This site asked a binder to cover two kinds of chemistry at once: a hydrophobic patch of leucine, phenylalanine and proline, and the charged side chains around it, which are costly to bury without partners. The target was a RelE/ParE family toxin from a type II toxin-antitoxin system of the DPANN group, and the binder was an antibody Fv.

Target: MPYVLRPTSEFLKDIGRLDKSIRVIVEKRLERIKENPRLSKPLEHEANCYTERIKNFRIVFEVKGEEIILYRIRKRKQAYLS

Starting design: VH: EVQLVQSGPELKKPGASVKVSCKASGYTFTNYFINWVRQAPGQGLEWMGWIDTDKGEPTYADDFKGRFVFSLDTSVSTAYLQISSLKAEDTAVYYCERYSRRGNWGQGTLVTVSS VL: DIQVTQSPSSLSASVGDRVTITCITSTDFKLFLNWYQQKPGKVPKLLISGATTLAPGVPSRFSGSGSGTDFTLTISSLQPEDVATYYCLQLFGDSWTFGQGTKVEIK

Predicted starting complex, target first:
């Protein structure tokens, strides 16, 4: 049974800044995430928080009850990360 | 079984205050946000905002910033809506709702404001 | 400002008819649009989340679809128990907006 999605204002700003081709991929991936969110990569030290990689971006979300709280879409390729 | 049981109907005069309760059972109260929704007689649904039951942090829709206050008592798994300086246009049924796959709603609380 | 416009405001149809209700939003992100049913004298009930996903226990005659900013709730074969007012809800961060509602009646 799919989870219900809850976008934050920050998430909606992030998705609005994406070029249309990336946005389509994000929307498709969110359909898969709501079916089984725990298949995404867990964040360390943050219970029920996950990331999902899409090209040069990642979606940051939390599973809380029967909701998936969509926090951010961050550009993953930071020049300063190993 | 998830249940949201609201307090009974209220008849108030303009200028008074009212506090509606929404007692939750059948789940871990702090795991879900509680939404508040208003429905004036013969009218549609109006989202008022929600409260984060874990942090106790309310969020209000623009039209409900001011006289409307959401609060909690997590020791009894209860959310509250307080309306101050009541006006005739506040006459409505007020619902609490747990946003979930099923969408669990309280039975509603009629607040009537008349002189 | 998020705008959500439902049409029609009311309709009357016969048992067995296909009924279509439309919701037009000012945003095109379909995953954040829900449909609710409110029978006379009853509390609202979630029918569809994310434009297309039926809530548990909702009969399969109900379906949802969306394209761009246009979203549709369809009842494939109207039943007497489907007499209700139907609402769409657009979730937009901390500003959620219900449509005005569509009252469905039996002729």

Binder residues are marked HC (heavy chain) or LC (light chain), and unmarked residues belong to the target. Numbering is sequential along each chain and follows no antibody scheme. All structures and outcomes here were computed, with designs judged at their predicted interfaces, and nothing was measured.

In the starting design, the first baseline, the light chain covered the hydrophobic patch, with LC Phe32 against Leu5, Pro7, Phe11, Leu12 and Leu70. The heavy chain met the charged strands and their connecting loop, pairing HC Asp52 with Lys64 and HC Arg101 with Glu66.

## Proline in CDR-H3

The mutant with HC Ser100 to Pro ranked far worse than the baseline. The serine had rested against Glu66, whereas the mutant could not be placed reliably on the target. Proline restricts the backbone and removes its amide hydrogen, which may have disrupted the loop's shape.

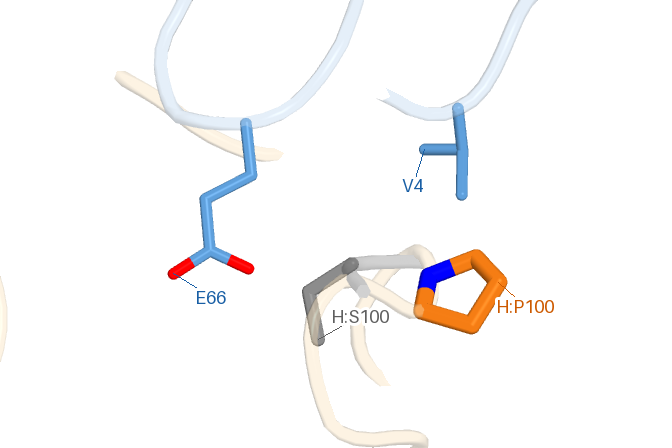
HC Ser100 to Pro overlaid on the earlier pose near Val4 and Glu66, with the old side chain gray, the new one orange and target residues blue. Throughout, dashed lines are the polar contacts of just the one model drawn; only those that persist from model to model count as bonds in the text.

## Two light-chain phenylalanines

Together, LC Phe29 to Val and LC Phe92 to Trp gave a much weaker predicted binder. The original rings had touched Ile15 and Leu12, respectively, on a target helix. Shrinking one and enlarging the other may have spoiled that fit, but no dependable pose emerged to show which mattered.

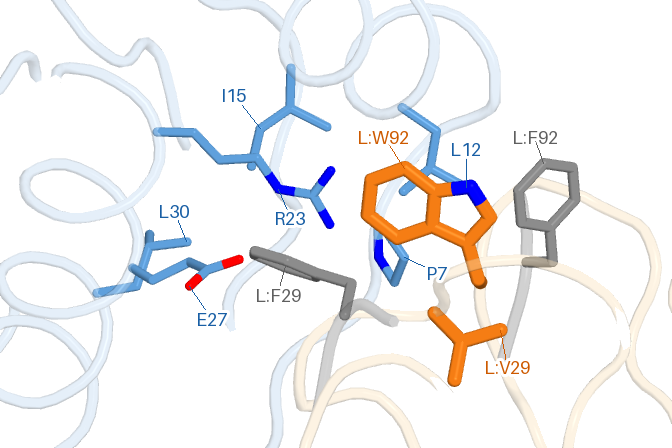
LC Phe29 to Val and LC Phe92 to Trp overlaid on the earlier pose near Leu12 and Ile15.

## Asparagine in both chains

HC Thr30 to Asn with LC Phe29 to Asn left the ranking about level. HC position 30 still only grazed Lys64, while LC Asn29 gave up the Ile15 packing and just brushed Leu12. LC Leu31 lost Glu31, but a new hydrogen bond from HC Tyr99 to the Leu5 backbone may have compensated.

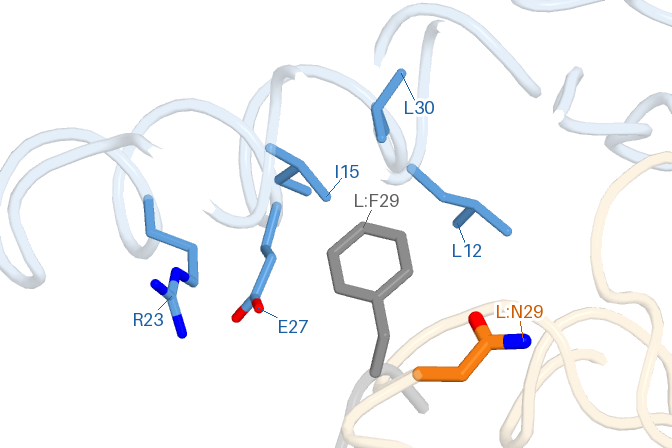
LC Phe29 to Asn, with Leu12, Ile15 and Arg23.

## Lysine in CDR-H3

Changing HC Arg102 to Lys made no real difference to the ranking. Both side chains were positive and made only marginal contact with Glu66. The neighbouring HC Arg101 lost its salt bridge to Glu66, suggesting that this pairing was dispensable.

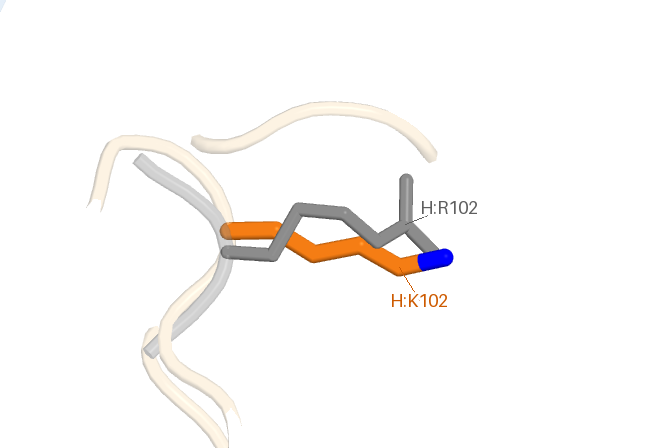
HC Arg102 to Lys, with no target residue close enough to draw.

## Trading polar and aromatic groups

A mutant combining HC Phe33 to Gln and HC Arg101 to Tyr also ranked about the same. The glutamine gave up packing on Lys64 and Ile69 but hydrogen-bonded to Arg6. The tyrosine lost the Met1 contacts and the Glu66 salt bridge, kept the backbone hydrogen bond to Glu66, and lay against Pro2, Tyr3 and Val4. With HC Tyr99 also bonding to the Leu5 backbone, gains and losses apparently balanced.

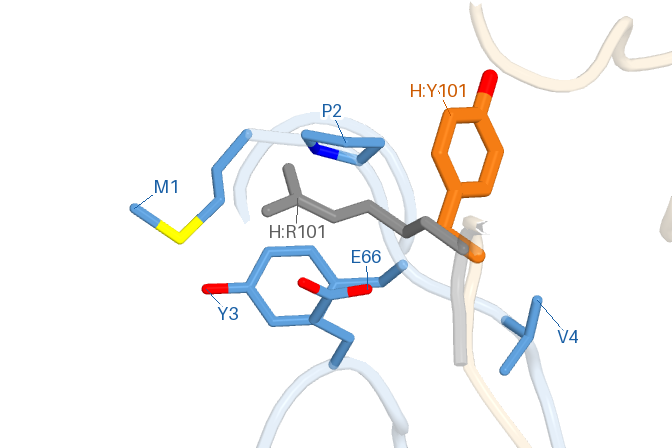
HC Arg101 to Tyr, with Met1, Pro2, Tyr3, Val4 and Glu66.

## CDR-L1 and the framework

LC Phe32 to Leu plus LC Ser49 to Arg was expected to be a far weaker binder, and its placement was uncertain. The phenylalanine had spanned the hydrophobic patch, while the framework serine had only skimmed Val4 and Lys34. Leucine may have underfilled the patch, or arginine may have brought unwelcome bulk and charge near Lys34.

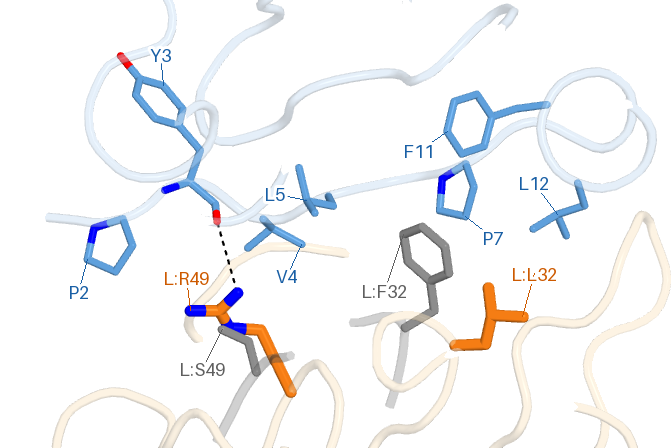
LC Phe32 to Leu and LC Ser49 to Arg, with Val4, Leu5, Pro7, Phe11 and Leu12.

## The aspartate facing Arg23

With LC Asp28 to Ser, the ranking held roughly steady. The salt bridge to Arg23 disappeared, and serine found no lasting partner. However, LC Lys30 formed a salt bridge with Glu31, so one ion pair may have replaced another.

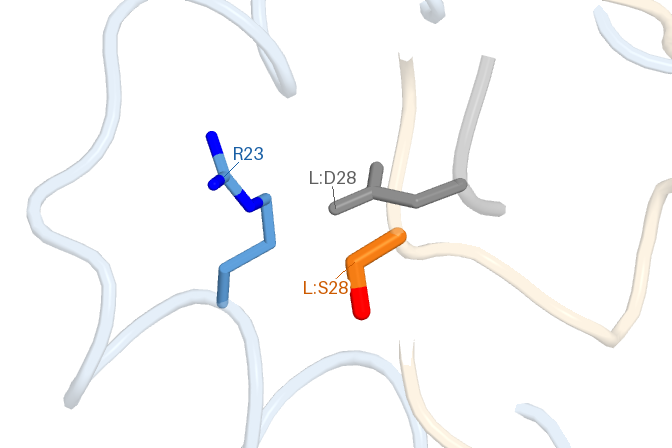
LC Asp28 to Ser beside Arg23.

## Around Arg6 and Pro7

Pairing HC Phe33 to Gln with LC Leu91 to Arg ranked far worse and yielded no trustworthy pose. The phenylalanine had covered Arg6, Lys64 and Ile69, and the leucine had sat against Pro7. Since the glutamine was tolerated in another combination, suspicion fell on the arginine, a charge introduced at a nonpolar contact near Arg6.

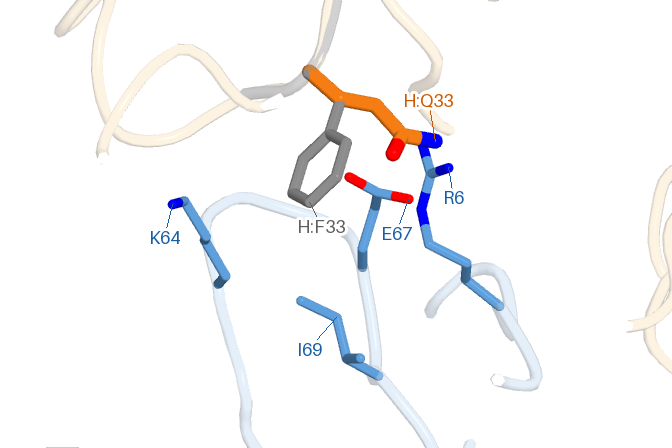
HC Phe33 to Gln overlaid on the earlier pose, with Arg6, Lys64, Glu67 and Ile69.

## Glycine in CDR-H3

HC Ser100 to Gly ranked far better and became the baseline. Where serine had packed on Glu66, glycine only brushed Val4 and Glu66, but HC Asn35 gained a hydrogen bond to Arg6. Less bulk and more backbone freedom probably let the heavy chain settle more favorably, which would also fit the poor result with proline.

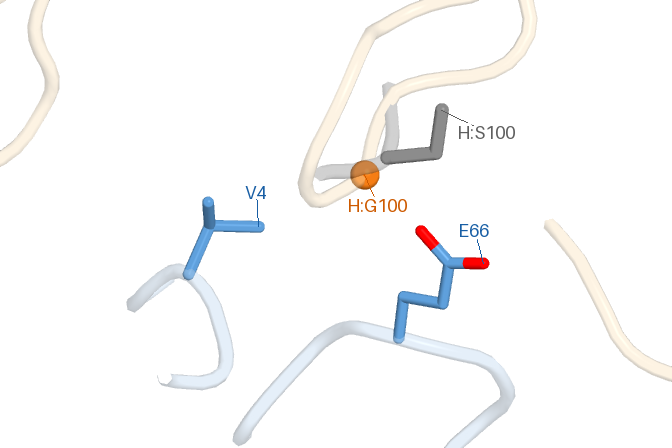
HC Ser100 to Gly, with Val4 and Glu66.

## Along the Lys64 to Glu66 stretch

Combining HC Tyr32 to Arg and HC Asp52 to Ser produced a much weaker expected binder than the new baseline. The arginine kept tyrosine's contact with Gly65 but lost Glu66, despite their opposite charges. Serine gave up the Lys64 salt bridge, which HC Asp54 took over. HC Asn35 and HC Trp50 both lost Arg6, and HC Asn31 lost its backbone bond to Gly65, suggesting a wider loosening that neither edit could be blamed for alone.

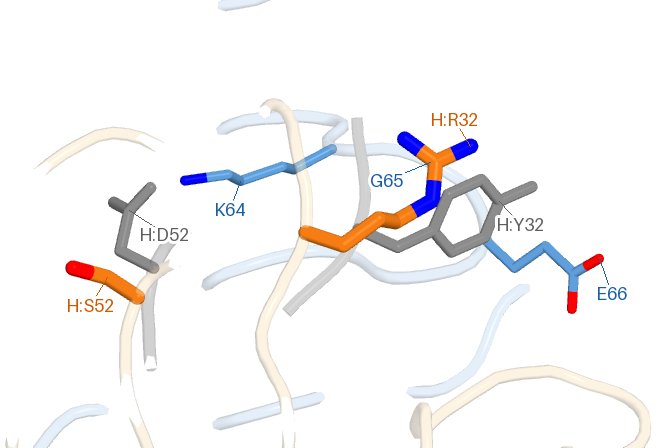
HC Tyr32 to Arg and HC Asp52 to Ser, with Lys64, Gly65 and Glu66.

## CDR-H3 and CDR-L3 together

HC Arg101 to Tyr with LC Leu91 to Ile ranked about even with the baseline. Tyrosine again traded arginine's hydrogen bonds, this time all of them, for packing along Pro2, Tyr3 and Val4. Isoleucine preserved the nonpolar contact with Pro7. The light chain shed contacts with Pro2, Leu5 and Phe11 at little apparent net cost.

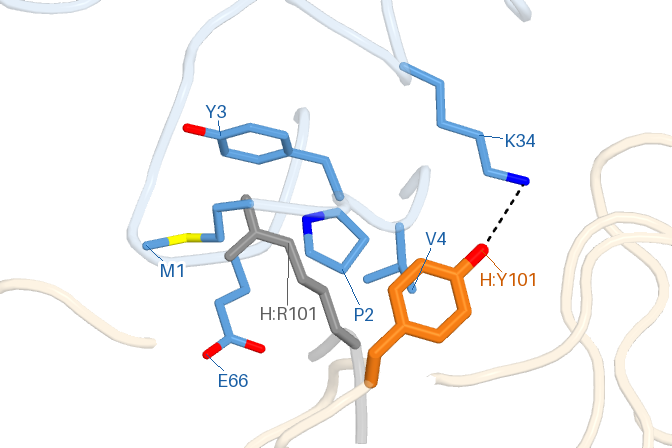
HC Arg101 to Tyr, with Met1, Pro2, Tyr3, Val4 and Glu66.

## Glutamine in CDR-L3

The single edit LC Gly93 to Gln ranked worse. Glycine had lightly touched Pro7, Thr8, Ser9 and Leu12, whereas glutamine packed on Arg6 and Thr8 and made a backbone hydrogen bond with Pro7. These gains seemed to displace better contacts: HC Asn35 lost its bond to Arg6, HC Asp52 lost its Lys64 salt bridge, and LC Leu91 moved from Pro7 to Arg6.

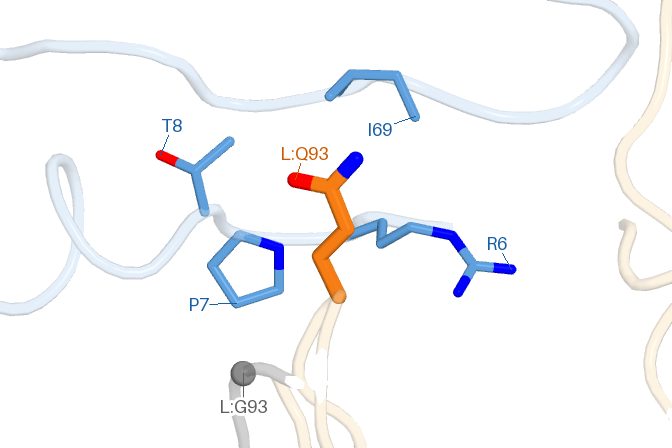
LC Gly93 to Gln near Arg6, Pro7 and Thr8, with the old binder overlaid on the new pose.

## CDR-H3 and the light-chain framework

For HC Arg98 to His with LC Ser49 to Ile, the prediction was a far weaker binder with no well-defined pose. The arginine had formed a salt bridge with Glu66, which shorter, mostly neutral histidine would struggle to keep. Isoleucine also added bulk where serine had just grazed Val4, so either edit could have been responsible.

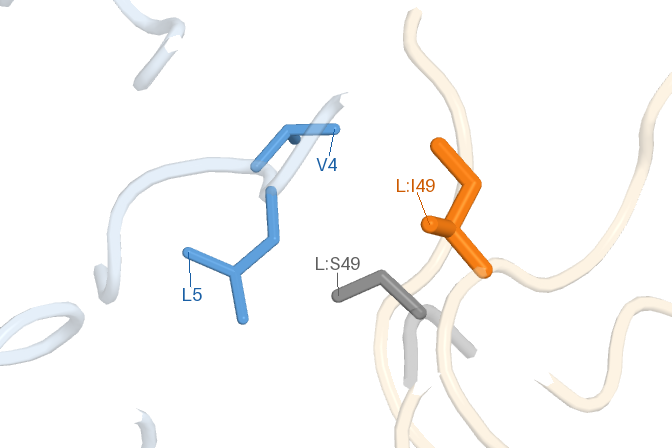
LC Ser49 to Ile, with Val4 and Leu5.

## Tyrosine in CDR-L3

LC Gly93 to Tyr ranked far worse than the baseline. It made the same new contacts as glutamine and also reached Ile69. Yet HC Asn35 and HC Trp50 lost Arg6, and HC Arg101 lost its bond to the Pro2 backbone. Both substitutions suggested that a large side chain here disturbed the heavy chain's hold on Arg6.

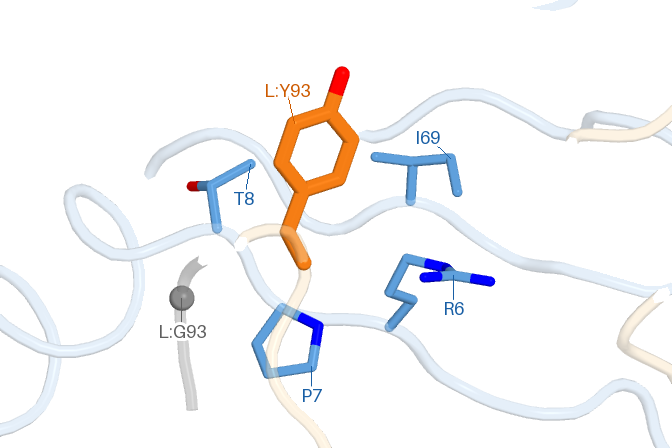
LC Gly93 to Tyr near Arg6, Thr8 and Ile69, with the old binder overlaid on the new pose.

## Isoleucine in CDR-L1

On its own, LC Phe29 to Ile was expected to be a much weaker binder. In this baseline the ring lay against Leu12, Ile15 and Arg23, while isoleucine kept no stable contact. LC Asp28 lost both its interactions with Arg23, and HC Asn35 lost Arg6. Asparagine had been tolerated in a double mutant of the earlier baseline, so the ring may have mattered more now, or the loop may have disfavored beta-branched residues such as isoleucine and valine.

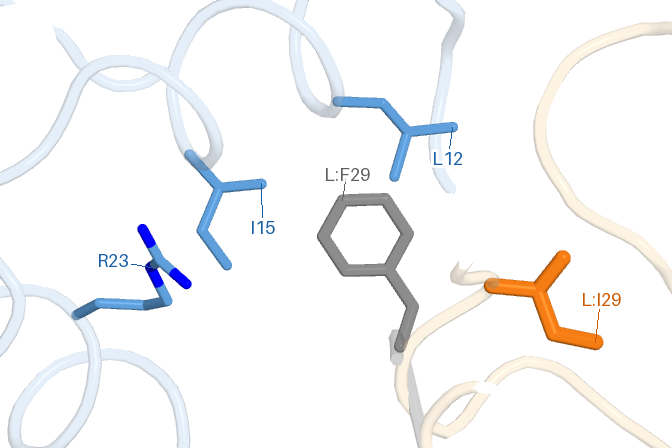
LC Phe29 to Ile, with Leu12, Ile15 and Arg23.

## Glycine in CDR-H2 and CDR-L2

The mutant carrying HC Asp54 to Gly and LC Ala51 to Gly ranked better and became the baseline. HC position 54 only grazed Lys64 before and after, LC position 51 had no lasting target contact, and LC Leu31 lost its packing on Leu5. The contacts did not explain the gain, and neither edit was tested alone.

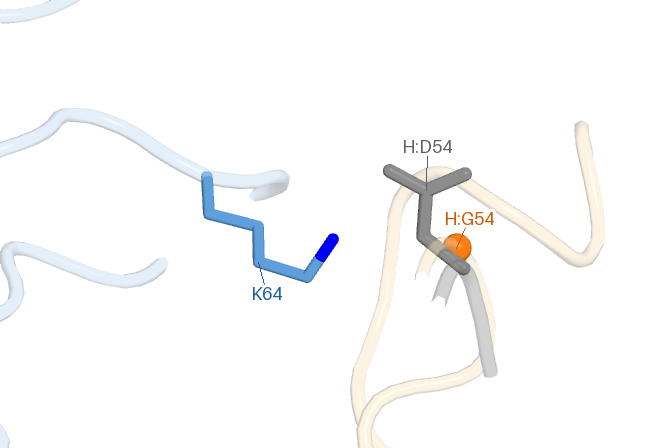
HC Asp54 to Gly beside Lys64.

## What the predictions favor

The best design carried HC Ser100 to Gly, HC Asp54 to Gly and LC Ala51 to Gly. It ranked far better than the start and had a confidently predicted interface.

Final design: VH: EVQLVQSGPELKKPGASVKVSCKASGYTFTNYFINWVRQAPGQGLEWMGWIDTGKGEPTYADDFKGRFVFSLDTSVSTAYLQISSLKAEDTAVYYCERYGRRGNWGQGTLVTVSS VL: DIQVTQSPSSLSASVGDRVTITCITSTDFKLFLNWYQQKPGKVPKLLISGGTTLAPGVPSRFSGSGSGTDFTLTISSLQPEDVATYYCLQLFGDSWTFGQGTKVEIK

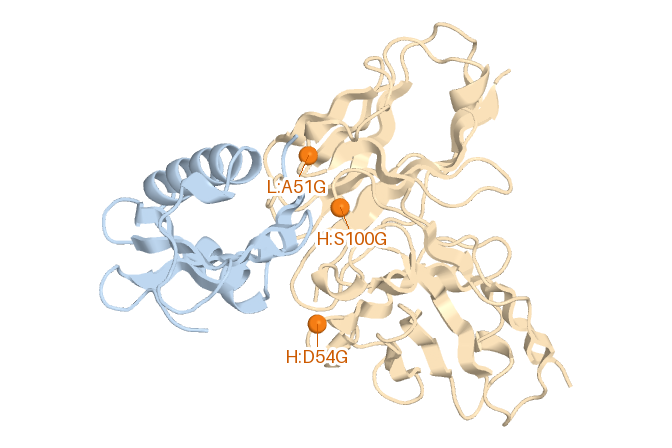
The final complex, with the target pale blue, the binder pale orange and side chains that differ from the start as orange spheres.

The predictions favored aromatic and aliphatic cover for the hydrophobic face: LC Phe32 across the central patch, LC Phe29 and LC Phe92 on the helix bearing Leu12, and leucine or isoleucine at LC position 91 against Pro7. On the charged side, the best design paired HC Asp52 with Lys64 and HC Arg98 with Glu66, with HC Tyr32 over Gly65 and Glu66. It surrounded Arg6 with HC Phe33, HC Trp50 and LC Trp96 and gave it a hydrogen bond from HC Asn35. Every mutant seen to lose that bond ranked worse. HC position 101 and, in the starting design, LC position 28 were more forgiving.

Glycine was favored at HC position 100 and LC position 93. The clearest things to avoid were proline at the former, large side chains at the latter, and isoleucine at LC position 29. Evidence from paired edits also cautioned against arginine at LC position 91 and bulk at LC position 49. Above all, the predictions favored leaving room for the existing contacts around Arg6 over adding new ones that displaced them.